# Side-chain requirements of an antibody interface on a Xenorhabdus phage protein

The target was a putative phage protein from Xenorhabdus bovienii, or possibly one domain of it. Its site comprised several β-strands, adjoining loops and a short helix, with hydrophobic side chains set among many acidic ones. The binder was an antibody Fv.

Target sequence: MKSLTLTIQKIIDIAKFAGLHIENQEIDTNAEFIIRKDVDVLQDDGSVYTGLVVFDAEYPEEGAMPIE

Starting Fv: VH: EVQLVESGPALVKPTQTLTLTCSFSGFSLSDSYVAVSWIRQPPGKALEWLALIQIDDDDDYITYSSSLKTRLTISKDTSKSQVVLTMTNMDPVDTATYYCARLAYIYSSGELVPYLWGRGTLVTVSS VL: QPVLTQPPSASGTPGQRVTISCSGSSSIIAINGISWYQQVPGTAPKLLIYGNNKRASGVPDRFSGSKSATSASLAISGLQSEDEADYYCAAYVKTGNPYTVFGGGTKLTVL

Predicted starting complex, target first:
């Protein structure tokens, strides 16, 4: 599987599709996040998560967020 | 369960090229993000990092130890679930146990750290 | 390459607290997270601590880590005979092309 790239606008669209109300944003909705498969993440409690992980495409060093 | 196993020759003559294989079980290198390092340890001495490969879809990101980079090549063989290290022009000072390790991201910082290590393979370089 | 410096040896008696230092330039220690590895003779290294102070799964809470601008420390409280091992600090450096640097190692003897 290829990595999946989402703009902030697309993330907002998904949230609205899910029925969430999204207030006015003052951020670049073209900024991108990347979802990668089978990424290993050492969590704060010492456990290892392996699965889908979201990164900020421009600043991946800001962290790795499990989404499963 | 994910496991890593190093394989290669136990004995290499000076000037020869060493080829080491890190074999993975419990996951596929295809369609996955995987980060792997090679680390060596001469008998009775400290750990020395050699190389990193980050496998991400169609792209591989590779870094080598600056002092050894002209002698090292790291690559992947996805069909065999393997990462391969070659080291040219071997010398007796390169006698060491060679480890491969899978790296994980640290949630809070996004830094990579070796967390799953193979058992290592001893390579002796001797005439 | 940057250097992480550890004392070559440390010792303690069962039940005591020992610390192992890891020093280096602030451009390495202050900026990057420090991890710690235990290596029992004849075995591969095992991750103990990552992100300065987080314990890997299965690591007893008598192991703890801390860091300042130029130094990191591994502390072992309630020292036990099975803690006799070599200990390495490490950092992942990503200013430029990323790499891992290991400290020189500390041989811990339990008396």
């Amino acid at each position: 599987m290829k990595s999946l790239t989402l703009t902030i606008q697309k993330i907002i669209d998904i949230a609205k599709f899910a029925g969430l109300h999204i207030e006015n944003q003052e951020i670049d909705t073209n900024a991108e996040f990347i979802i990668r498969k089978d990424v290993d993440v050492l969590q704060d409690d010492g456990s290892v998560y392996t699965g889908l992980v979201v990164f900020d495409a421009e600043y991946p060093e800001e962290g790795a967020m499990p989404i499963e | 369960e994910v496991q890593l196993v190093e394989s290669g020759p136990a004995l290499v003559k000076p000037t020869q090229t060493l080829t080491l294989t890190c074999s993975f079980s419990g996951f596929s290198l295809s369609d996955s993000y995987v980060a792997v390092s090679w680390i060596r340890q001469p008998p009775g001495k400290a750990l020395e990092w050699l190389a990193l490969i980050q496998i991400d879809d169609d792209d591989d990101y590779i870094t080598y130890s600056s002092s050894l980079k002209t002698r090292l090549t790291i690559s992947k063989d996805t069909s065999k679930s393997q990462v391969v290290l070659t080291m040219t022009n071997m010398d007796p000072v390169d006698t060491a146990t060679y480890y491969c390790a899978r790296l994980a991201y640290i949630y809070s910082s996004g830094e990579l750290v070796p967390y799953l290590w193979g058992r290592g393979t001893l390579v002796t370089v001797s005439s | 390459q940057p250097v992480l410096t550890q004392p070559p040896s440390a010792s303690g008696t069962p039940g005591q607290r020992v610390t192992i230092s890891c020093s280096g330039s602030s451009s390495i220690i202050a900026i990057n997270g420090i991890s710690w590895y235990q290596q029992v003779p004849g075995t591969a290294p095992k991750l103990l601590i990552y992100g300065n102070n987080k314990r890997a799964s299965g690591v007893p809470d008598r192991f703890s880590g801390s860091k300042s601008a130029t130094s990191a420390s591994l502390a072992i409280s309630g020292l036990q005979s099975e803690d006799e091992a070599d200990y390495y600090c490490a950092a992942y450096v990503k200013t430029g092309n990323p790499y891992t640097v290991f400290g020189g190692g500390t041989k811990l003897t339990v008396l």

Heavy- and light-chain residues carry the prefixes H: and L: and are numbered sequentially along each chain; target residues have no prefix. All structures and binding effects were computed, and none was measured. Each mutant was built on, and compared with, the best design so far, termed the incumbent.

In the starting model, CDR-H3 paired its backbone with the target strand at Asp40 and Leu42. CDR-H1 and CDR-H2 met Lys2, Ser3 and the stretch from Arg36 to Val39, while the light chain lay against the turn around Gly46.

## The central strand and its flanks

H:Tyr107→Asp + L:Tyr50→Ser + L:Ser57→Asn was predicted to diminish binding. H:Tyr107 had rested on Val41 and Pro66, L:Tyr50 on Leu42 and Gly46, and L:Ser57 had formed a backbone hydrogen bond with Gly46. The mutant could not be placed reliably on the target. Replacing both rings with small polar groups may have sacrificed packing, although no swap was isolated.

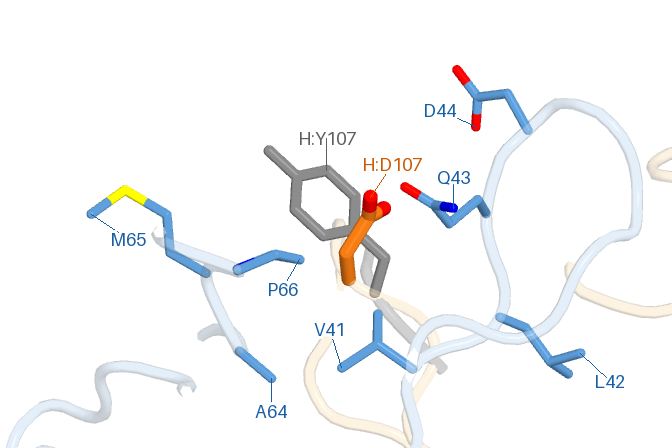
H:Tyr107→Asp near Val41, Leu42 and Pro66, with the old side chain in gray, the new one in orange and target residues in blue. Only one of the repeated predictions is pictured each time, with dashes for its possible hydrogen bonds; the text counts only contacts that most of the models share.

Predicted binding was weaker for H:Asp56→Ser + H:Tyr105→Gly + L:Ala56→Val. H:Asp56 had formed a salt bridge with Arg36, H:Tyr105 had covered Val39, Phe55 and Ala64, and L:Ala56 had grazed Gly46. The new geometry was uncertain, but serine lacks the charge for that bridge and glycine has no side chain to cover the hydrophobic patch.

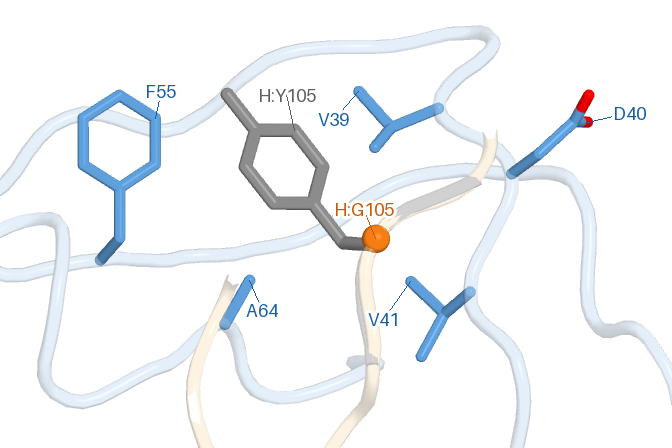
H:Tyr105→Gly beside Val39, Phe55 and Ala64.

With H:Asp31→Lys + H:Ile106→Met, predicted affinity decreased. Both original residues were marginal, H:Asp31 brushing Lys37 and Asp38, and H:Ile106 brushing Leu42. No dependable complex emerged, and these faint contacts did not explain the loss.

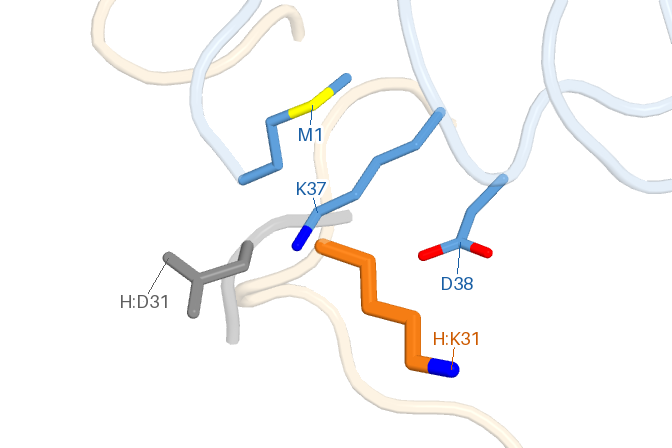
H:Asp31→Lys near Lys37 and Asp38.

H:Ile106→Leu alone was predicted to be damaging. It too left the binding mode unresolved. Since isoleucine made so little contact with Leu42, its role may have been structural: β-branched side chains favor an extended backbone, and both its neighbors paired with the target strand. Neither leucine nor methionine is β-branched.

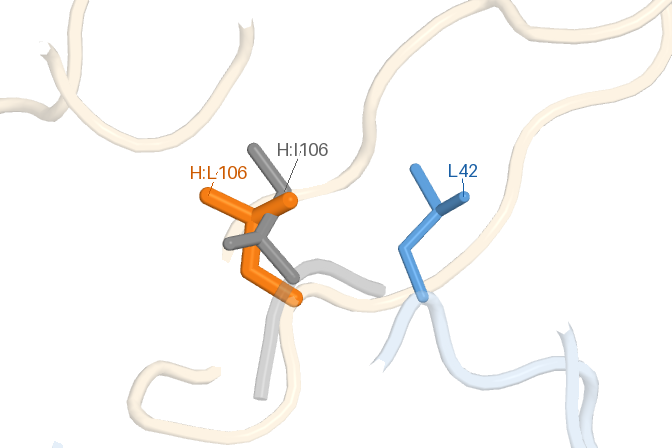
H:Ile106→Leu next to Leu42.

L:Asn97→Thr was predicted to boost binding, and this mutant became the incumbent. Neither residue at this CDR-L3 position touched the target consistently, so any benefit was presumably indirect, perhaps through loop conformation.

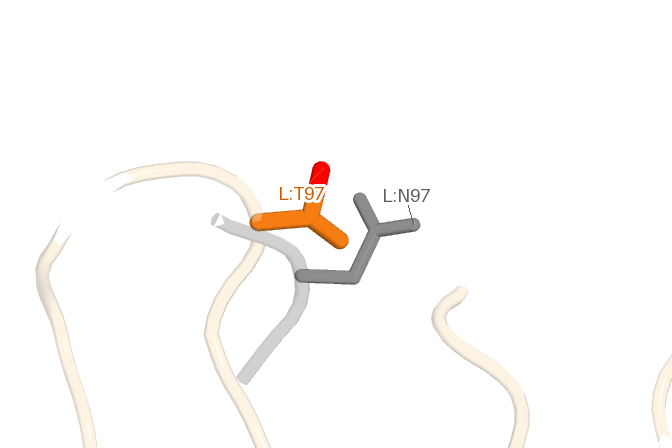
L:Asn97→Thr, with no target residue close enough to be drawn.

## CDR-H1 and the stem of CDR-H3

Predicted affinity decreased sharply with H:Leu29→Gln + H:Tyr33→Phe + H:Tyr105→Pro. In the incumbent, the H:Leu29 backbone bonded to Lys2, and H:Tyr33 lay against Arg36 and Val39. The mutant had no trustworthy pose. Proline lacks an amide hydrogen and could have broken the pairing of H:Tyr105 with Asp40 and Leu42, besides removing its aromatic ring, though the other swaps may have contributed.

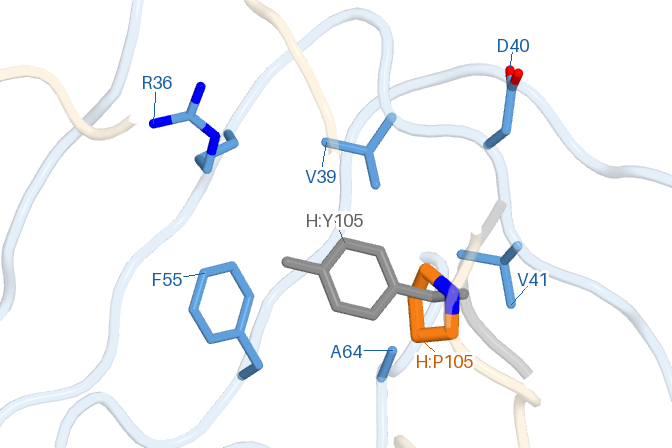
H:Tyr105→Pro near Val39, Asp40 and Phe55.

H:Asp31→Gly + H:Ser32→Leu + H:Arg102→Ser was predicted to be highly damaging. H:Asp31 had been peripheral, but H:Ser32 had hydrogen-bonded to Asp38, and H:Arg102 had reached both the Asp38 backbone and the Asp40 carboxylate. Although the new contacts could not be established, these acids plausibly lost a hydrogen-bond donor and a countercharge together.

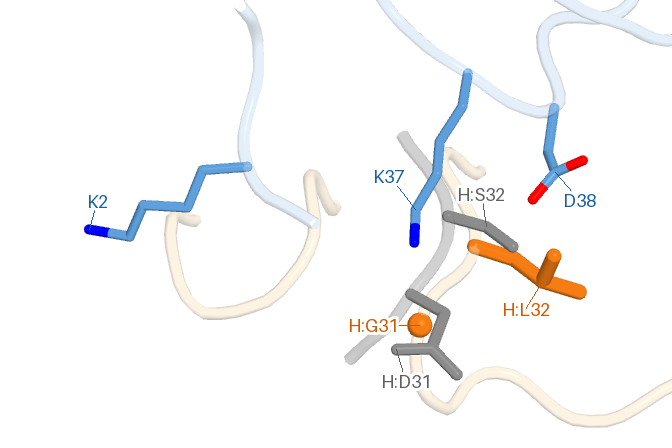
H:Ser32→Leu + H:Asp31→Gly beside Lys2, Lys37 and Asp38.

For H:Tyr33→Phe + H:Ala104→Lys + H:Ile106→Leu, predicted binding was much weaker. H:Ala104 had fitted against Asp40 and Leu42, where lysine might have been too bulky despite its complementary charge. With no convincing complex, and with the leucine already unfavorable alone, neither this idea nor the cost of removing the H:Tyr33 hydroxyl could be judged.

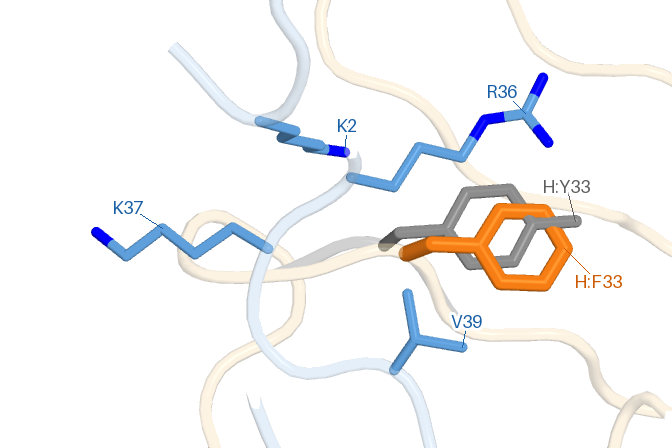
H:Tyr33→Phe, laid onto the earlier design's pose, near Arg36, Lys37 and Val39.

H:Tyr33→Ser + H:Arg102→Pro + L:Tyr50→Arg was predicted to diminish binding greatly. The swaps removed a ring from Arg36 and Val39, the salt-bridge partner of Asp40, and a framework tyrosine that covered Leu42 and bonded to the backbone of Gln43 and Gly46. The pose was again indeterminate, probably because separate anchors were disturbed at once.

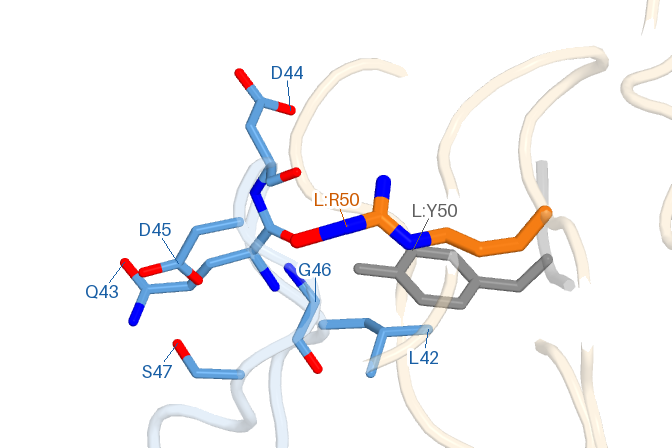
L:Tyr50→Arg beside Leu42, Gln43 and Gly46.

## The short helix and the rim of the site

Predicted affinity decreased for H:Gly110→Ser + L:Lys94→Gly. The serine settled against Glu61, which H:Gly110 had only skimmed, whereas L:Lys94 gave up its contact with that residue. On Leu42, H:Val113 gained packing and L:Leu47 lost it. Removing a positive charge beside the acidic helix may have been costly, as may restricting a flexible glycine in CDR-H3.

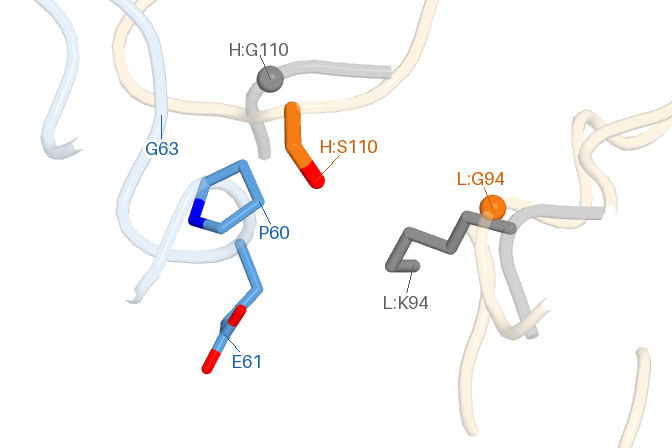
H:Gly110→Ser + L:Lys94→Gly near Pro60, Glu61 and Gly63.

H:Val113→Thr + L:Lys94→Arg + L:Thr97→Ser was predicted to be tolerated, with no clear change, and was not retained. Position H:113 remained at the edge of Leu42, and L:97 stayed clear of the target. Arginine met Glu61 more loosely than lysine had but preserved the charge, consistent with a conservative set of swaps.

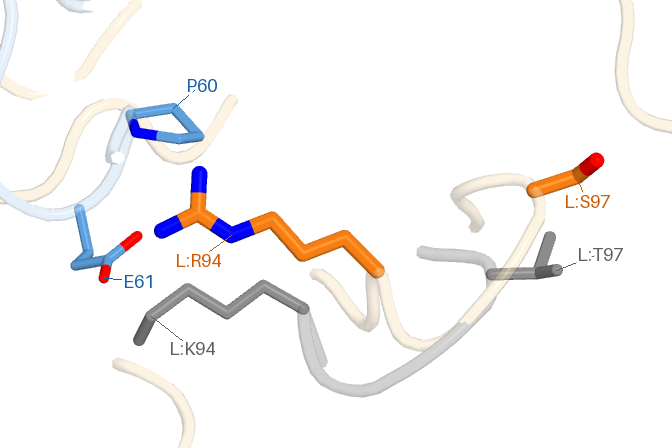
L:Lys94→Arg + L:Thr97→Ser near Pro60 and Glu61.

Predicted binding was far weaker with H:Ile55→Gln + H:Tyr115→Asn. H:Ile55 had scarcely reached Lys2, while H:Tyr115 had hydrogen-bonded to Asp40 and packed against it and Val48. No reliable arrangement was obtained. Asparagine was probably too short to replace the tyrosine, although losing the isoleucine could also have unsettled CDR-H2.

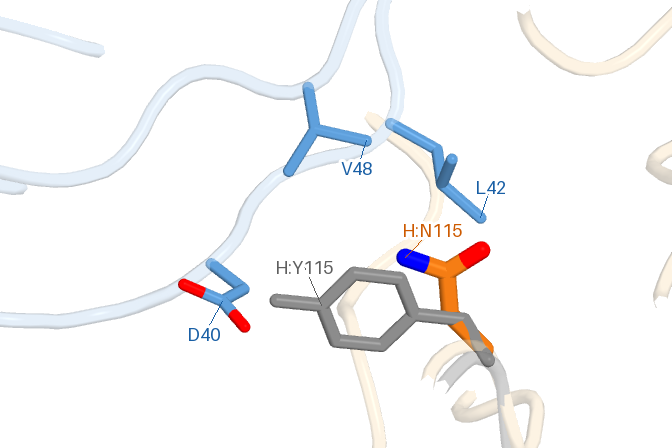
H:Tyr115→Asn near Asp40, Leu42 and Val48.

H:Asp56→Thr + L:Ala56→Tyr left predicted affinity essentially unchanged, and the incumbent stood. The Arg36 salt bridge and a backbone bond to Lys2 disappeared, as did the bond from H:Ser32 to Asp38. Meanwhile, the new tyrosine and H:Val113 both packed on Leu42. Added hydrophobic contact may have offset the polar losses.

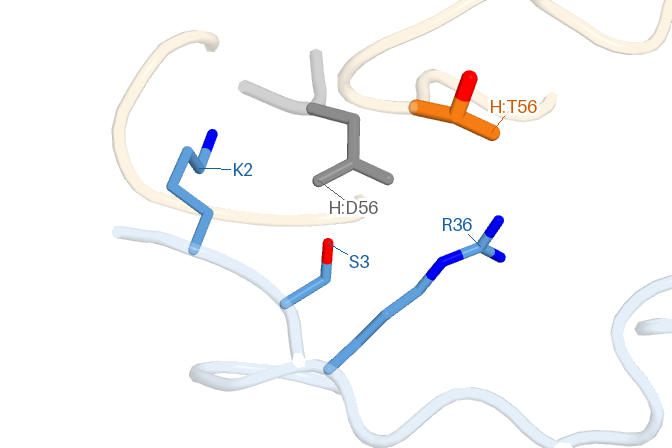
H:Asp56→Thr beside Lys2, Ser3 and Arg36.

## CDR-H3 and the surrounding loops

H:Tyr107→Glu + H:Ser109→Thr was predicted to boost binding greatly, and both swaps were carried forward. Glutamate kept the packing on Val41 and Pro66 and the backbone pairing with Leu42. It added contact with Gln43 and hydrogen bonds to the backbones of Ala64 and Asp44, despite lying near the like-charged Asp44 side chain. H:Thr109, like the serine, only skirted the helix.

The richer bonding suggested glutamate as the main contributor, but it was not tested alone. Position H:107 evidently did not need a ring; the earlier aspartate may have been too short, or burdened by its accompanying swaps.

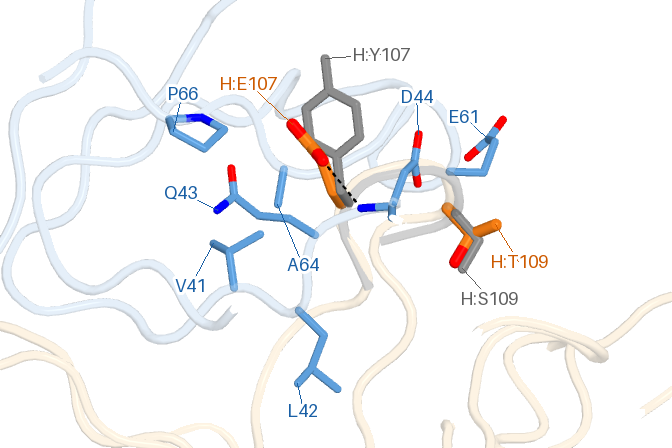
H:Tyr107→Glu + H:Ser109→Thr among Val41, Leu42, Asp44, Ala64 and Pro66.

Predicted binding was about the same after L:Ala30→Gly, which was set aside. This CDR-L1 position made no persistent target contact with or without its methyl group.

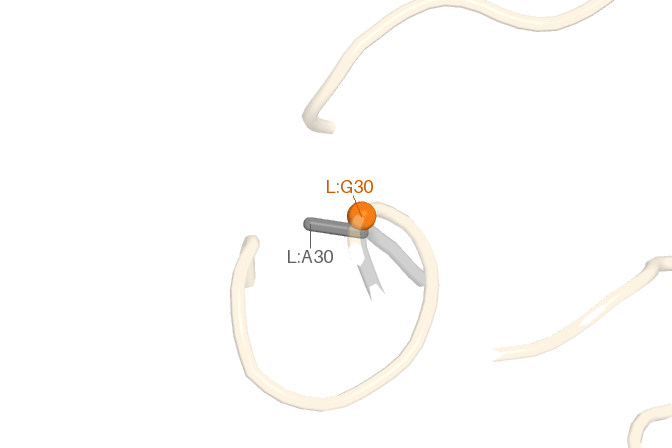
L:Ala30→Gly, with no target residue near enough to be shown.

H:Ser30→Lys + L:Ala56→Phe + L:Lys94→Arg was predicted to be advantageous and gave the new incumbent. Phenylalanine reached Leu42 and Val48, much as tyrosine had reached Leu42. Arginine packed on Glu61, which the lysine no longer touched steadily, while H:Lys30 lost the serine's faint contact with Lys2.

Elsewhere, H:Tyr33 gained contact with Lys37 and a bond to the Ser3 backbone, and H:Ala104 met Val41, but H:Leu29 released Lys2 and H:Ser32 released Asp38. Aromatic coverage of the hydrophobic patch was a plausible source of the gain, though it could not be separated from these other changes.

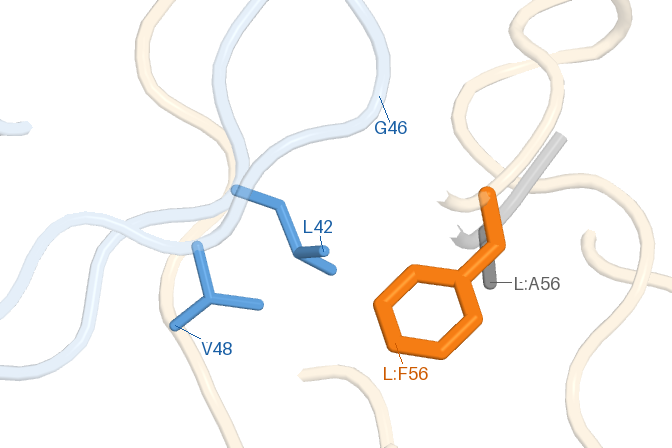
L:Ala56→Phe beside Leu42, Gly46 and Val48.

Predicted affinity decreased with H:Tyr115→Gln. Glutamine merely brushed Leu42, losing both the Asp40 hydrogen bond and the packing on Asp40 and Val48. The contacts of H:Leu29, H:Ser32, H:Tyr33 and H:Ala104 reverted to their earlier pattern. This single swap, in line with the asparagine mutant, suggested that a polar amide could not substitute for a ring bearing a hydroxyl.

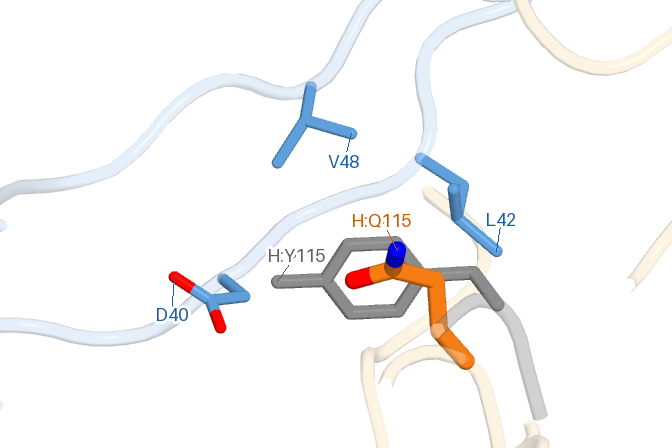
H:Tyr115→Gln near Asp40, Leu42 and Val48.

H:Tyr105→Gly + L:Arg55→Glu was predicted to diminish binding. Glycine preserved the backbone bonds to Asp40 and Leu42 but left Val39, Phe55 and Ala64 uncovered. H:Asp57 gained a salt bridge with Arg36 and H:Tyr33 a bond to Ser3, while L:Leu47 lost Leu42. The missing ring was the likeliest cause, consistent with both earlier H:105 mutants, although L:Glu55 also brought a negative charge to the fringe of Asp45.

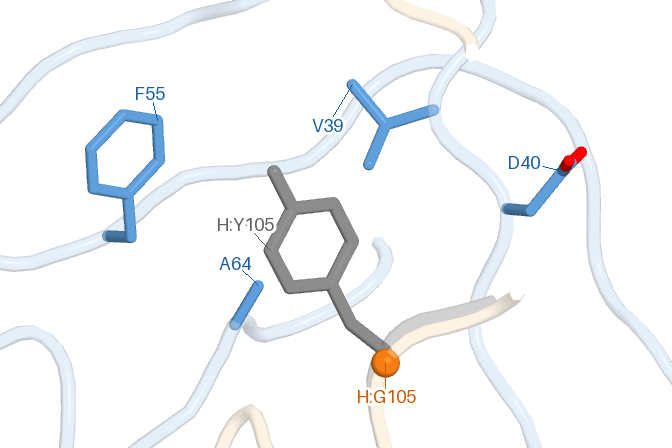
H:Tyr105→Gly near Val39, Asp40, Phe55 and Ala64.

## The resulting interface

The best design overall combined H:Ser30→Lys + H:Tyr107→Glu + H:Ser109→Thr + L:Ala56→Phe + L:Lys94→Arg + L:Asn97→Thr. Its predicted binding was far stronger than that of the starting Fv, and its interface was modelled with confidence.

Final Fv: VH: EVQLVESGPALVKPTQTLTLTCSFSGFSLKDSYVAVSWIRQPPGKALEWLALIQIDDDDDYITYSSSLKTRLTISKDTSKSQVVLTMTNMDPVDTATYYCARLAYIESTGELVPYLWGRGTLVTVSS VL: QPVLTQPPSASGTPGQRVTISCSGSSSIIAINGISWYQQVPGTAPKLLIYGNNKRFSGVPDRFSGSKSATSASLAISGLQSEDEADYYCAAYVRTGTPYTVFGGGTKLTVL

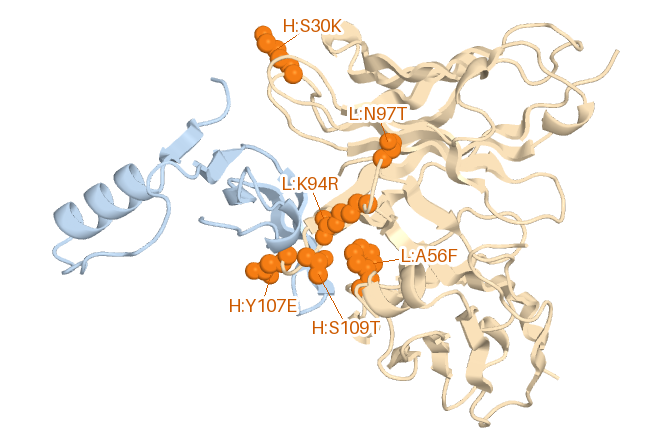
The final complex, with the target in pale blue, the binder in pale orange and side chains that differ from the start as orange spheres.

The predictions favored a CDR-H3 that paired with the target backbone at Asp40 and Leu42 while covering the adjacent hydrophobic surface. This meant tyrosine at H:105 over Val39, Phe55 and Ala64, tyrosine at H:115 against Asp40 and Val48, and isoleucine at H:106, probably for loop shape. Glutamate at H:107, introduced with H:Thr109, accompanied the largest predicted gain.

Around this core, the favored design placed aromatic rings on Leu42 from L:50 and L:56, a small residue at H:104, and tyrosine at H:33 against Arg36. Positive side chains faced Asp40 from H:102 and Glu61 from L:94, while H:Asp56 paired with Arg36, apparently less critically. These preferences rested on contacts and combined swaps, whereas L:Thr97 was favored alone without touching the target.

The predictions argued against removing the rings at H:105 or H:115, replacing H:Ile106 even with leucine, and, more tentatively, neutralizing H:102 or L:94 or introducing proline into the paired strand. They favored backbone pairing supported by close side-chain packing, even where this placed an acid near Asp44.